An antibody Fv against a bacterial thiol-disulfide oxidoreductase

A glutamate projects from the start of a helix in the target, a bacterial thiol-disulfide oxidoreductase. Aspartates flank it, and a loop bearing a phenylalanine lies alongside. All structures and outcomes described here come from comparing computed models, not from measurement.

Target sequence: MYAMKSKIIQLFCLLLLFACQKNDIEVFNGSNTNLTKLEGSWVVINYWADWCAPCIKEIPELNEFAHENKDIFVFTFNFDQLDQEDLAPVANKFNIKVPSLVTHPRDIWGIQTPPAVPATFFINPNGELSLSLFRPQTKDALNDILLDLKQAF

Starting Fv: VH: QVQLVQSGAEVKKPGSSVKVSCKASGGTEKYVADHWVRQAPGQGLEYLGYIWLNNGNTNYNEKFKGRVTITADKSTSTAYMELSSLRSEDTAVYYCARDNVPSPDDSRNYWGQGTMVTVSS VL: DVVMTQSPLSLPVTLGQPASISCRSSQSLLDRRGDSNLYWFQQRPGQSPRRLIYKGSNRLSGVPDRFSGSGSGTDFTLKISRVEAEDVGVYYCMQRSKNSRTFGQGTKLEIK

Modelled complex:
């Protein structure tokens, strides 16, 4: 009787932990989210910095890529890890329309920080890193890559 | 030009709550943070917290966590600060302030006129 | 908890003379880029505060060039090269860290 009630209580507590999930992924210029809301979709993360000229040139391509692919999540992540007060002016200056992760991708998916920027990471619907790109990309290149990754998944 | 207009003065009893509004007009900036600061009579400034209007992200001074709630309504361009379980020590002028996204030549910091909240029996 | 300490708390100054206000932080305010998250505010009598300086030394638009901020890390100074009558008021430093913002006690600038 006592042992059966304790196991039922333990199972119930585990279920409550999984069902009671907060939006622990902080996002600038977008809604906060959590890993459960991201799973089941492709996620694309672009690492950039305001001192990185190739990153700045890539921003319009990334904006268009995100606009054309509303079925996936596209984020930027600032390589210098600027807080929101410092990120906002540079995001406005460079017309970044893509949401920015404030929560570090290492803490979400375990992705190693790239050695240089720009870098673009594709994460599959199971939350696994599928592709890392270490050069600026055009919108068309990103679309072709996404199509290939979706077909191979 | 952004203007911040706050709700009027309030007199409250200990143990009650107050909700101060801050309505913005004239701004078109994408990324806006509203800050709340108070000043007891004859005293210095004390920071309460902020909200980013674009995503609802908040941060509260630990001294006031559990008693302060900051919210915003984008459709009316209005931010709110609610302070609960009021005490006589909460008697102060409450200010809202807005940081617009600065550019190299266009740093902008706007303040409301202040709202006097008096807590007395 | 970051403690901000201003000195002096009261500063009587003769018109046209310089004024200097010190602010000390209990912790370094340097960010990853080497900028200091220190801000200066002015509150004239009967008015709302206004920001003068951001990131230690950067003057906001519309702030007279007689105001300057200096210092880094833990020790900061606001200087007024030549005090004018409209400079009367209380001056506050404020730190910005990841999870807190804290004002100094304030420095009341008065004309002798």
């Amino acid at each position: 009787m006592y042992a059966m009630k304790s196991k039922i209580i333990q199972l119930f507590c585990l279920l409550l932990l999984f069902a009671c999930q907060k939006n622990d992924i902080e996002v600038f210029n977008g809604s906060n989210t959590n890993l459960t809301k991201l799973e089941g979709s492709w996620v694309v993360i672009n690492y950039w910095a305001d001192w990185c000229a190739p990153c700045i040139k890539e921003i319009p391509e990334l904006n268009e890529f995100a606009h054309e692919n509303k079925d996936i999540f596209v984020f930027t992540f600032n390589f210098d890890q600027l807080d929101q007060e410092d990120l906002a002016p540079v995001a406005n200056k460079f017309n970044i329309k893509v949401p920015s992760l404030v929560t570090h991708p290492r803490d979400i998916w375990g992705i190693q920080t790239p050695p240089a920027v720009p870098a673009t990471f594709f994460i599959n619907p199971n939350g696994e890193l599928s592709l890392s790109l270490f050069r600026p990309q055009t919108k068309d290149a990103l679309n072709d890559i996404l199509l290939d990754l979706k077909q191979a998944f | 030009q952004v203007q911040l207009v706050q709700s009027g003065a309030e007199v409250k009893k200990p143990g009650s709550s107050v909700k101060v509004s801050c309505k913005a007009s004239g701004g078109t900036e994408k990324y806006v943070a509203d800050h709340w600061v108070r000043q007891a009579p004859g005293q210095g400034l004390e920071y309460l917290g902020y909200i980013w209007l674009n995503n609802g992200n908040t941060n509260y001074n630990e001294k006031f966590k559990g008693r302060v709630t900051i919210t915003a309504d984008k459709s009316t361009s209005t931010a709110y600060m609610e302070l609960s379980s009021l005490r006589s020590e909460d008697t102060a002028v409450y200010y809202c302030a807005r940081d617009n996204v600065p550019s190299p030549d266009d740093s902008r910091n706007y303040w409301g006129q202040g709202t006097m909240v008096t807590v007395s029996s | 908890d970051v403690v901000m300490t201003q000195s002096p708390l009261s500063l009587p100054v003769t018109l046209g003379q310089p004024a200097s206000i010190s602010c000390r932080s209990s912790q370094s305010l340097l960010d990853r880029r080497g900028d200091s998250n220190l801000y200066w505010f002015q509150q004239r009598p009967g008015q709302s505060p206004r920001r003068l300086i951001y990131k230690g030394s950067n003057r906001l638009s519309g702030v007279p060039d007689r105001f300057s901020g200096s210092g880094s890390g833990t020790d900061f100074t606001l200087k007024i090269s030549r005090v004018e009558a409209e400079d009367v008021g209380v001056y506050y430093c404020m730190q910005r860290s990841k999870n807190s913002r804290t004002f100094g006690q304030g420095t009341k600038l008065e004309i002798k």

Numbering is sequential along each chain. Antibody residues are labelled heavy or light, and unlabelled residues belong to the target. At the outset, light Arg96 and light Arg101 pair with that glutamate, Glu85, while heavy Tyr31 and heavy Trp52 each touch both the helix and the loop's Phe28.

The first step makes the heavy-chain replacements Asn55Asp and Pro102Thr. The asparagine hydrogen-bonds to Gln84 and the Val27 backbone, and the proline grazes Pro89. In the model, the pair appears to boost binding greatly, and both are kept. Heavy Asp55 lies against Asn29 and Gly30 and bonds to their backbone, while heavy Asn57 trades Gln84 for the Gly30 backbone. A carboxylate accepts hydrogen bonds well from backbone amides, which may explain the gain, though neither replacement is tested alone.

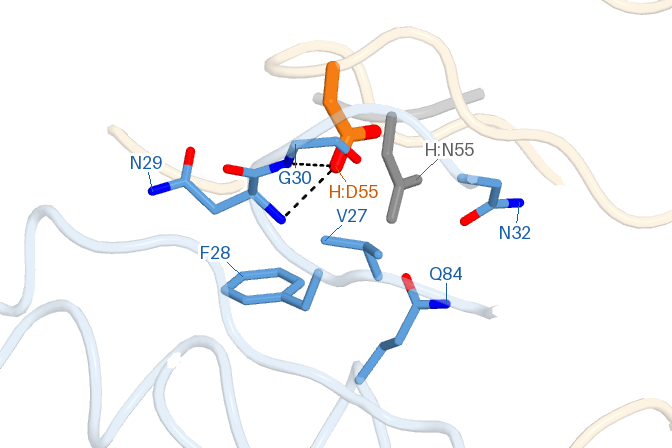
Heavy Asn55Asp beside the Val27 to Gly30 loop and Gln84, with the old side chain gray, the new one orange and target residues blue. Each close-up shows one of several predicted models, with close polar atoms joined by dashes; the text follows the consensus of the predictions, so the two can differ.

Next come heavy Trp52Tyr, heavy Val101Ile and light Asn99Asp. The tryptophan touches Phe28, Gln84, Glu85 and Ala88, the valine meets Ala88, and the asparagine skims Glu26. Versus the best design so far, this variant is predicted to bind far worse. Heavy Tyr52 reaches only Gln84, without the former hydrogen bond to it, while the isoleucine keeps Ala88 and the aspartate finds no partner. The smaller ring probably cannot span loop and helix.

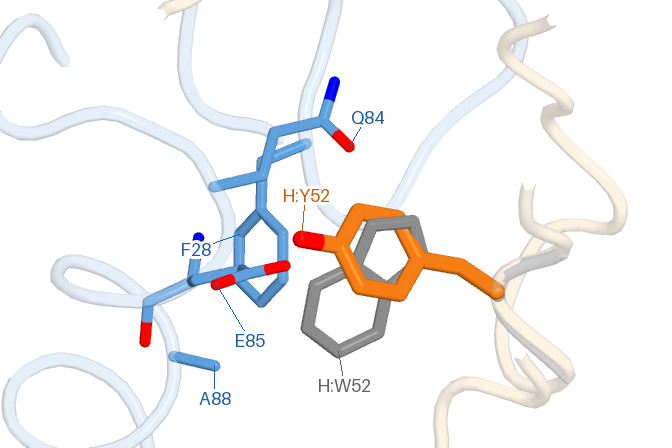
Heavy Trp52Tyr among Phe28, Gln84, Glu85 and Ala88.

The third step combines Asp55Asn, Thr102Ser, Ser103Pro and Asn109Gln in the heavy chain. The aspartate holds the loop backbone, the threonine and serine brush Pro89, and the asparagine has no lasting contact. Set against the best design so far, the variant is a much weaker predicted binder. Heavy Pro103 meets Asn92, but heavy Asn55 only skims the loop and heavy Asn57 releases Gly30. A looser hold on the loop is one plausible cause.

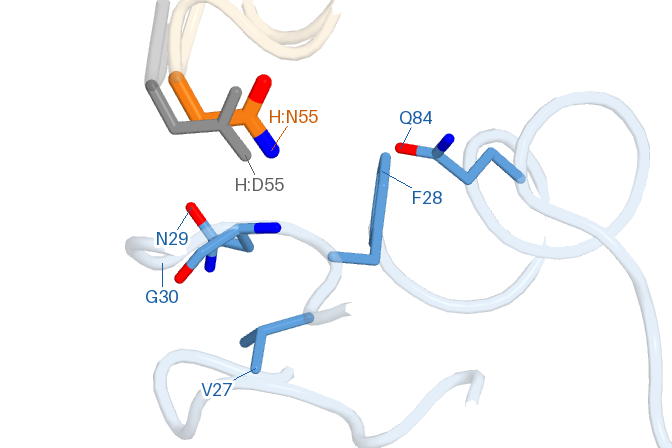
Heavy Asp55Asn with Val27 to Gly30 and Gln84.

The fourth step brings heavy Asn54Ser, light Asp31Lys and light Lys55Arg. The asparagine bonds to Asn29, the aspartate sits near the like-charged Asp86, and the lysine pairs with Asp86. Carrying these, the Fv is expected to bind far worse than the best design so far. Both new light-chain residues form salt bridges with Asp86, yet heavy Ser54 loses Asn29 and heavy Pro104 leaves Pro89. Better charge matching seemingly fails to cover those losses.

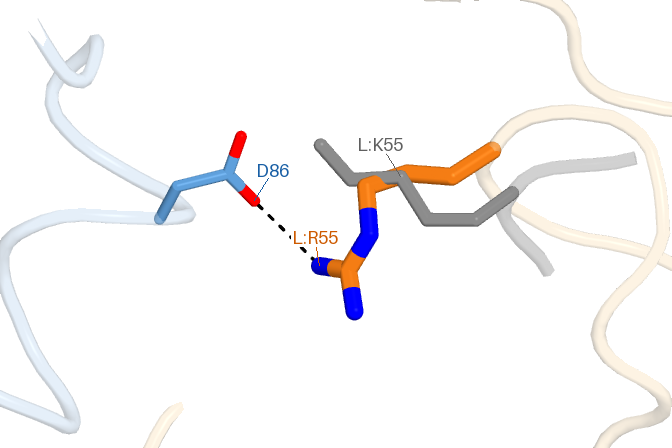
Light Lys55Arg beside Asp86.

The fifth step makes Glu29Ser, Asp55Asn and Thr102Ser in the heavy chain. The glutamate has no regular partner, the aspartate grips Asn29 and Gly30, and the threonine grazes Pro89 and Asn92. By computation, the set appears to compromise binding severely. Heavy Ser102 gains a bond from its backbone to Asn92, but heavy Asn55 retains only Gly30, again suggesting that the loop prefers aspartate.

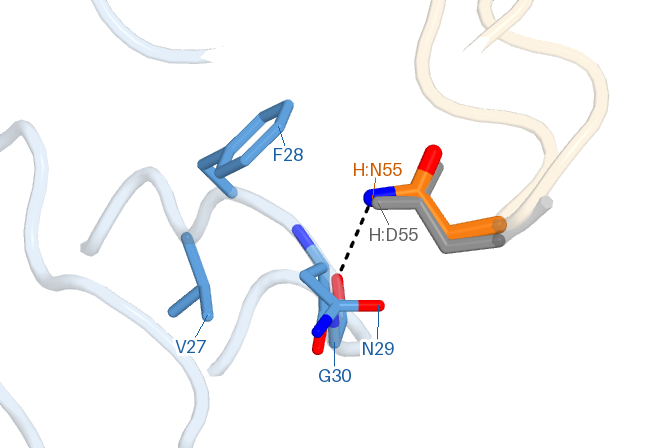
Heavy Asp55Asn with Val27, Phe28, Asn29 and Gly30.

Heavy Lys30Thr, heavy Ala33Leu and light Asn37Lys follow. The lysine brushes Asn92 and Asn95, while the other two old residues make no consistent contact. Versus the best design so far, the result is predicted to bind better, and all three are carried forward. Heavy Leu33 rests on Glu85, light Lys37 forms a salt bridge with Asp83, and heavy Thr30 stays marginal. The longer side chains probably fill unused space and add positive charge where the target is acidic.

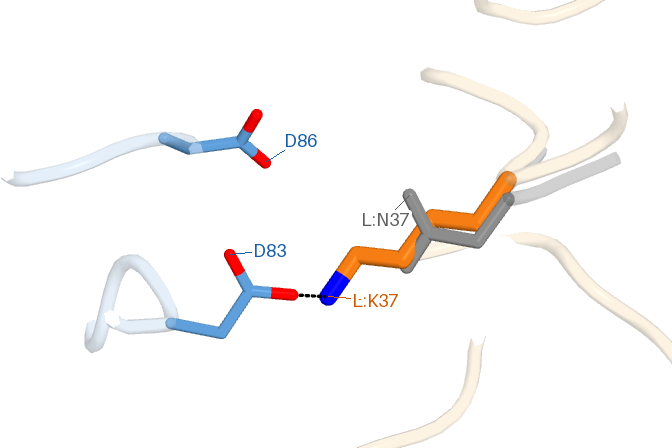
Light Asn37Lys near Asp83 and Asp86.

The seventh step tries heavy Tyr31His, light Arg33Phe and light Arg101Tyr. The tyrosine covers Phe28, Asn29, Ala88, Ala91 and Asn92. Light Arg33 pairs with Asp50 and Asp80, and light Arg101 with Glu85. Set against the best design so far, this variant is modelled as a far weaker binder. The histidine loses Asn29 and Ala91, and both arginines' salt bridges vanish, although light Tyr101 hydrogen-bonds to Glu85. Lost charge and reduced coverage may both contribute.

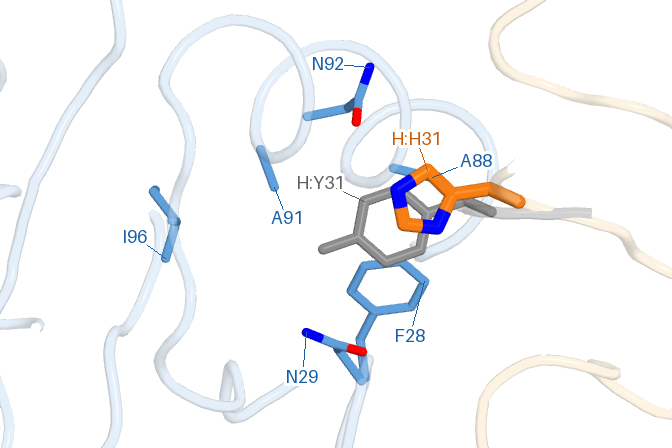
Heavy Tyr31His among Phe28, Asn29, Ala88, Ala91 and Asn92.

The eighth step pairs heavy Trp52Thr with light Arg96Thr. The tryptophan links Phe28 to the helix, and the arginine engages Asp83, Glu85 and Asp86. Carrying two threonines, the Fv is predicted to bind much worse than the best design so far. Both hardly reach the target. Light Tyr39 picks up a bond to Glu85, apparently a poor substitute for a broad ring and a well-placed charge.

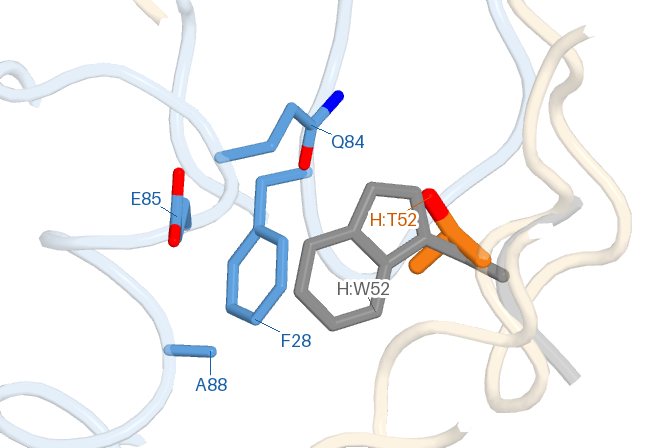
Heavy Trp52Thr among Phe28, Gln84, Glu85 and Ala88.

The ninth step introduces heavy Glu29Ser, heavy Pro104Glu, heavy Ser107Pro and light Asp35Asn. Of the old residues, only the proline has steady contacts, with Pro89 and Val90. In the model, these replacements appear to improve binding, and all are kept. Heavy Glu104 merely brushes Pro89, but heavy Ser103 now bonds to Asn92, taking over from heavy Thr102, and leans on Lys93. The third heavy-chain loop may settle differently, since the new residues' own contacts do not explain the gain.

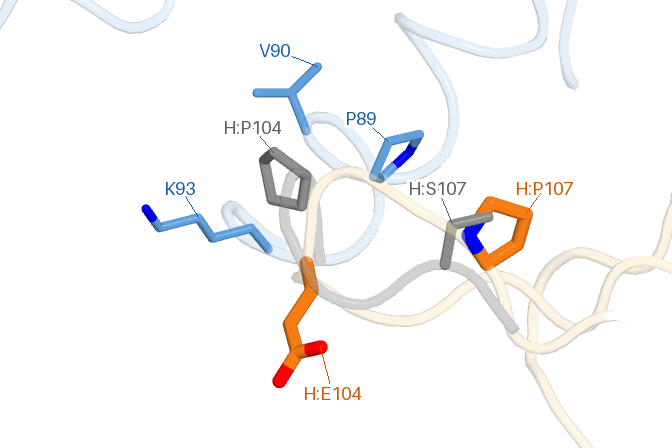
Heavy Pro104Glu and heavy Ser107Pro with Pro89, Val90 and Lys93.

The tenth step makes Asp55Asn, Val101Leu and Ser103Lys in the heavy chain. The aspartate holds Asn29 and Gly30, the valine Ala88 and Pro89, and the serine Asn92 and Lys93. Versus the best design so far, the variant is computed to bind worse. The asparagine keeps only Gly30, the leucine shifts from Pro89 to Glu85, and the lysine gives up both of the serine's partners. The missing hydrogen bonds are a likely cost.

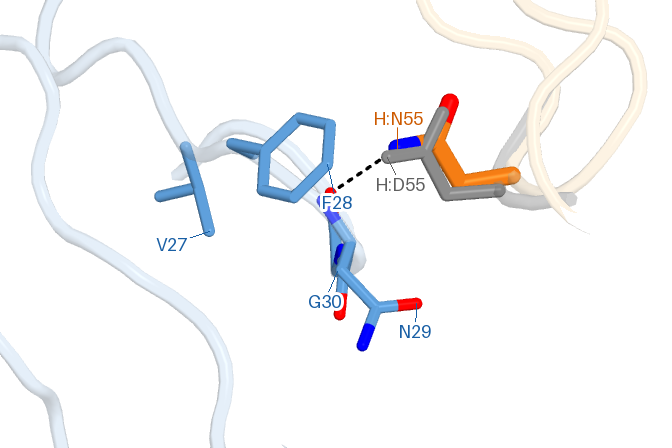
Heavy Asp55Asn against the loop from Val27 to Gly30.

Heavy Asn57Phe and light Arg32Tyr come next. The asparagine bonds to the backbone of Val27, Gly30 and Asn32, and the arginine bonds to Gln81. Set against the best design so far, this is a far weaker predicted binder. The phenylalanine lies on Glu26, Asn32 and Gln84, and the tyrosine on Asp80. Neither makes a hydrogen bond, and ring contact seems inadequate compensation on so polar a surface.

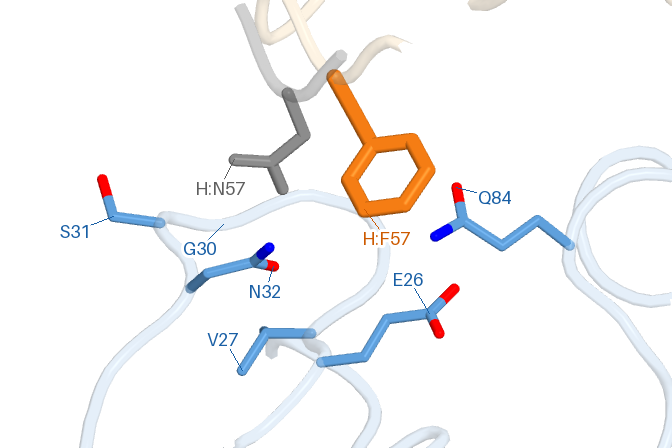
Heavy Asn57Phe with Glu26, Val27, Gly30, Asn32 and Gln84.

The twelfth step joins heavy Leu33Gln and heavy Asp99Asn to light Arg32Tyr and light Arg33Ser. The leucine and aspartate adjoin Glu85, light Arg32 holds Gln81, and light Arg33 pairs with Asp50 and Asp80. Carrying these, the Fv is expected to bind worse than the best design so far. The glutamine still touches Glu85, and heavy Asn99 turns a likely repulsion into a hydrogen bond. However, the arginines' salt bridges and the Gln81 bond disappear, which probably outweighs that relief.

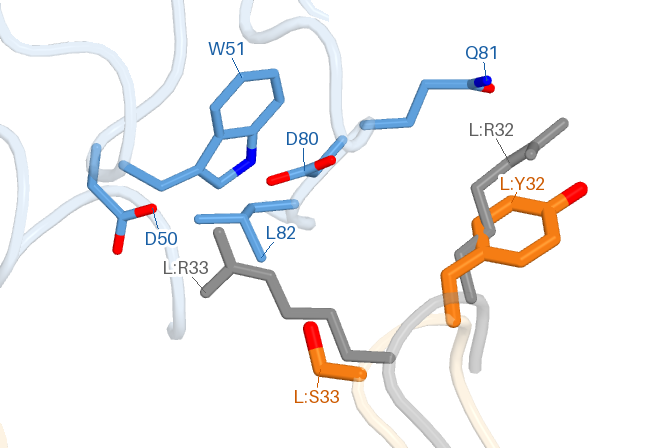
Light Arg33Ser and light Arg32Tyr near Asp50, Asp80, Gln81 and Leu82.

The thirteenth step tries heavy Tyr31Phe, heavy Asp105Val and light Lys37Phe. The tyrosine bonds to Asn29, the aspartate skims Pro89, and the lysine now pairs with both Asp83 and Asp86. By computation, the set appears to compromise binding. Heavy Phe31 preserves the ring contacts but not the hydrogen bond, the valine finds no partner, and light Phe37 scarcely meets the aspartates. The lost polar interactions are the likely reason.

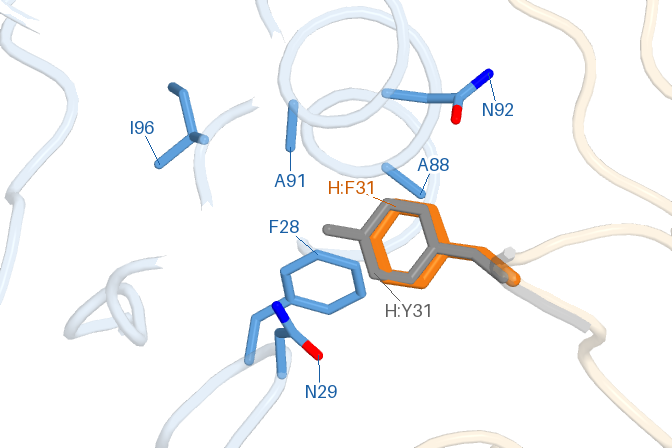
Heavy Tyr31Phe among Phe28, Asn29, Ala88, Ala91 and Asn92.

The fourteenth step brings heavy Leu33Tyr, heavy Ser103Asp, heavy Asp105Tyr and light Leu30Val. Heavy Leu33 touches Glu85, the serine holds Asn92 and Lys93, the aspartate grazes Pro89, and light Leu30 has no stable contact. Versus the best design so far, the variant is predicted to bind worse. Heavy Tyr33 bonds to the backbone of Gln84 and Glu85, but heavy Tyr31 loses its packing against Phe28, Asn29 and Ala91, and heavy Asp103 drops the serine's contacts. The added ring may disturb its neighbour.

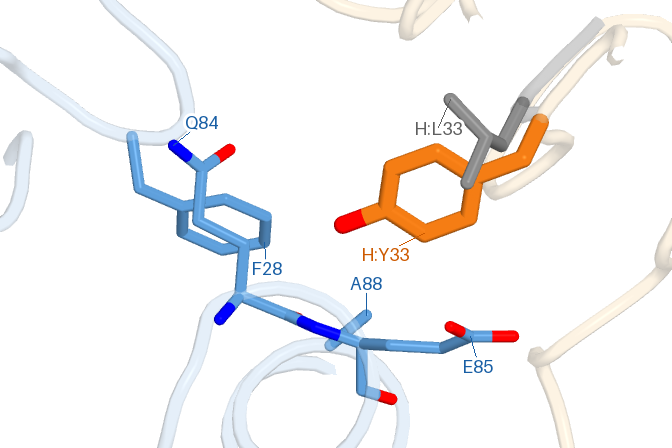
Heavy Leu33Tyr with Phe28, Gln84, Glu85 and Ala88.

The best design overall comes from the ninth step. Its interface is modelled with confidence, and it is predicted to bind far better than the start. It carries Glu29Ser, Lys30Thr, Ala33Leu, Asn55Asp, Pro102Thr, Pro104Glu and Ser107Pro in the heavy chain, and Asp35Asn and Asn37Lys in the light.

Final Fv: VH: QVQLVQSGAEVKKPGSSVKVSCKASGGTSTYVLDHWVRQAPGQGLEYLGYIWLNDGNTNYNEKFKGRVTITADKSTSTAYMELSSLRSEDTAVYYCARDNVTSEDDPRNYWGQGTMVTVSS VL: DVVMTQSPLSLPVTLGQPASISCRSSQSLLDRRGNSKLYWFQQRPGQSPRRLIYKGSNRLSGVPDRFSGSGSGTDFTLKISRVEAEDVGVYYCMQRSKNSRTFGQGTKLEIK

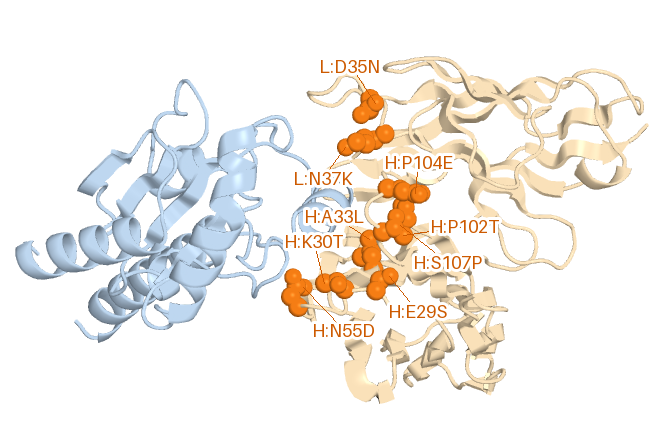
The whole final complex, with the target pale blue, the Fv pale orange and side chains that differ from the start as orange spheres.

Because the replacements come in groups, lessons about single positions remain inferences. Opposite Asp83, Glu85 and Asp86, the predictions favor positive side chains at light positions 37, 55, 96 and 101, with light Arg33 serving Asp50 and Asp80. Along the target loop they favor short hydrogen-bonding residues: heavy Asn54, heavy Asp55 and heavy Asn57. Between loop and helix they favor the broad rings of heavy Tyr31 and heavy Trp52, supported on the helix by heavy Leu33, heavy Val101 and a small, polar heavy Ser103. They argue against shrinking those rings, neutralizing heavy Asp55, placing bulky aromatics at heavy positions 33 or 57, and stripping the light chain of its positive charges.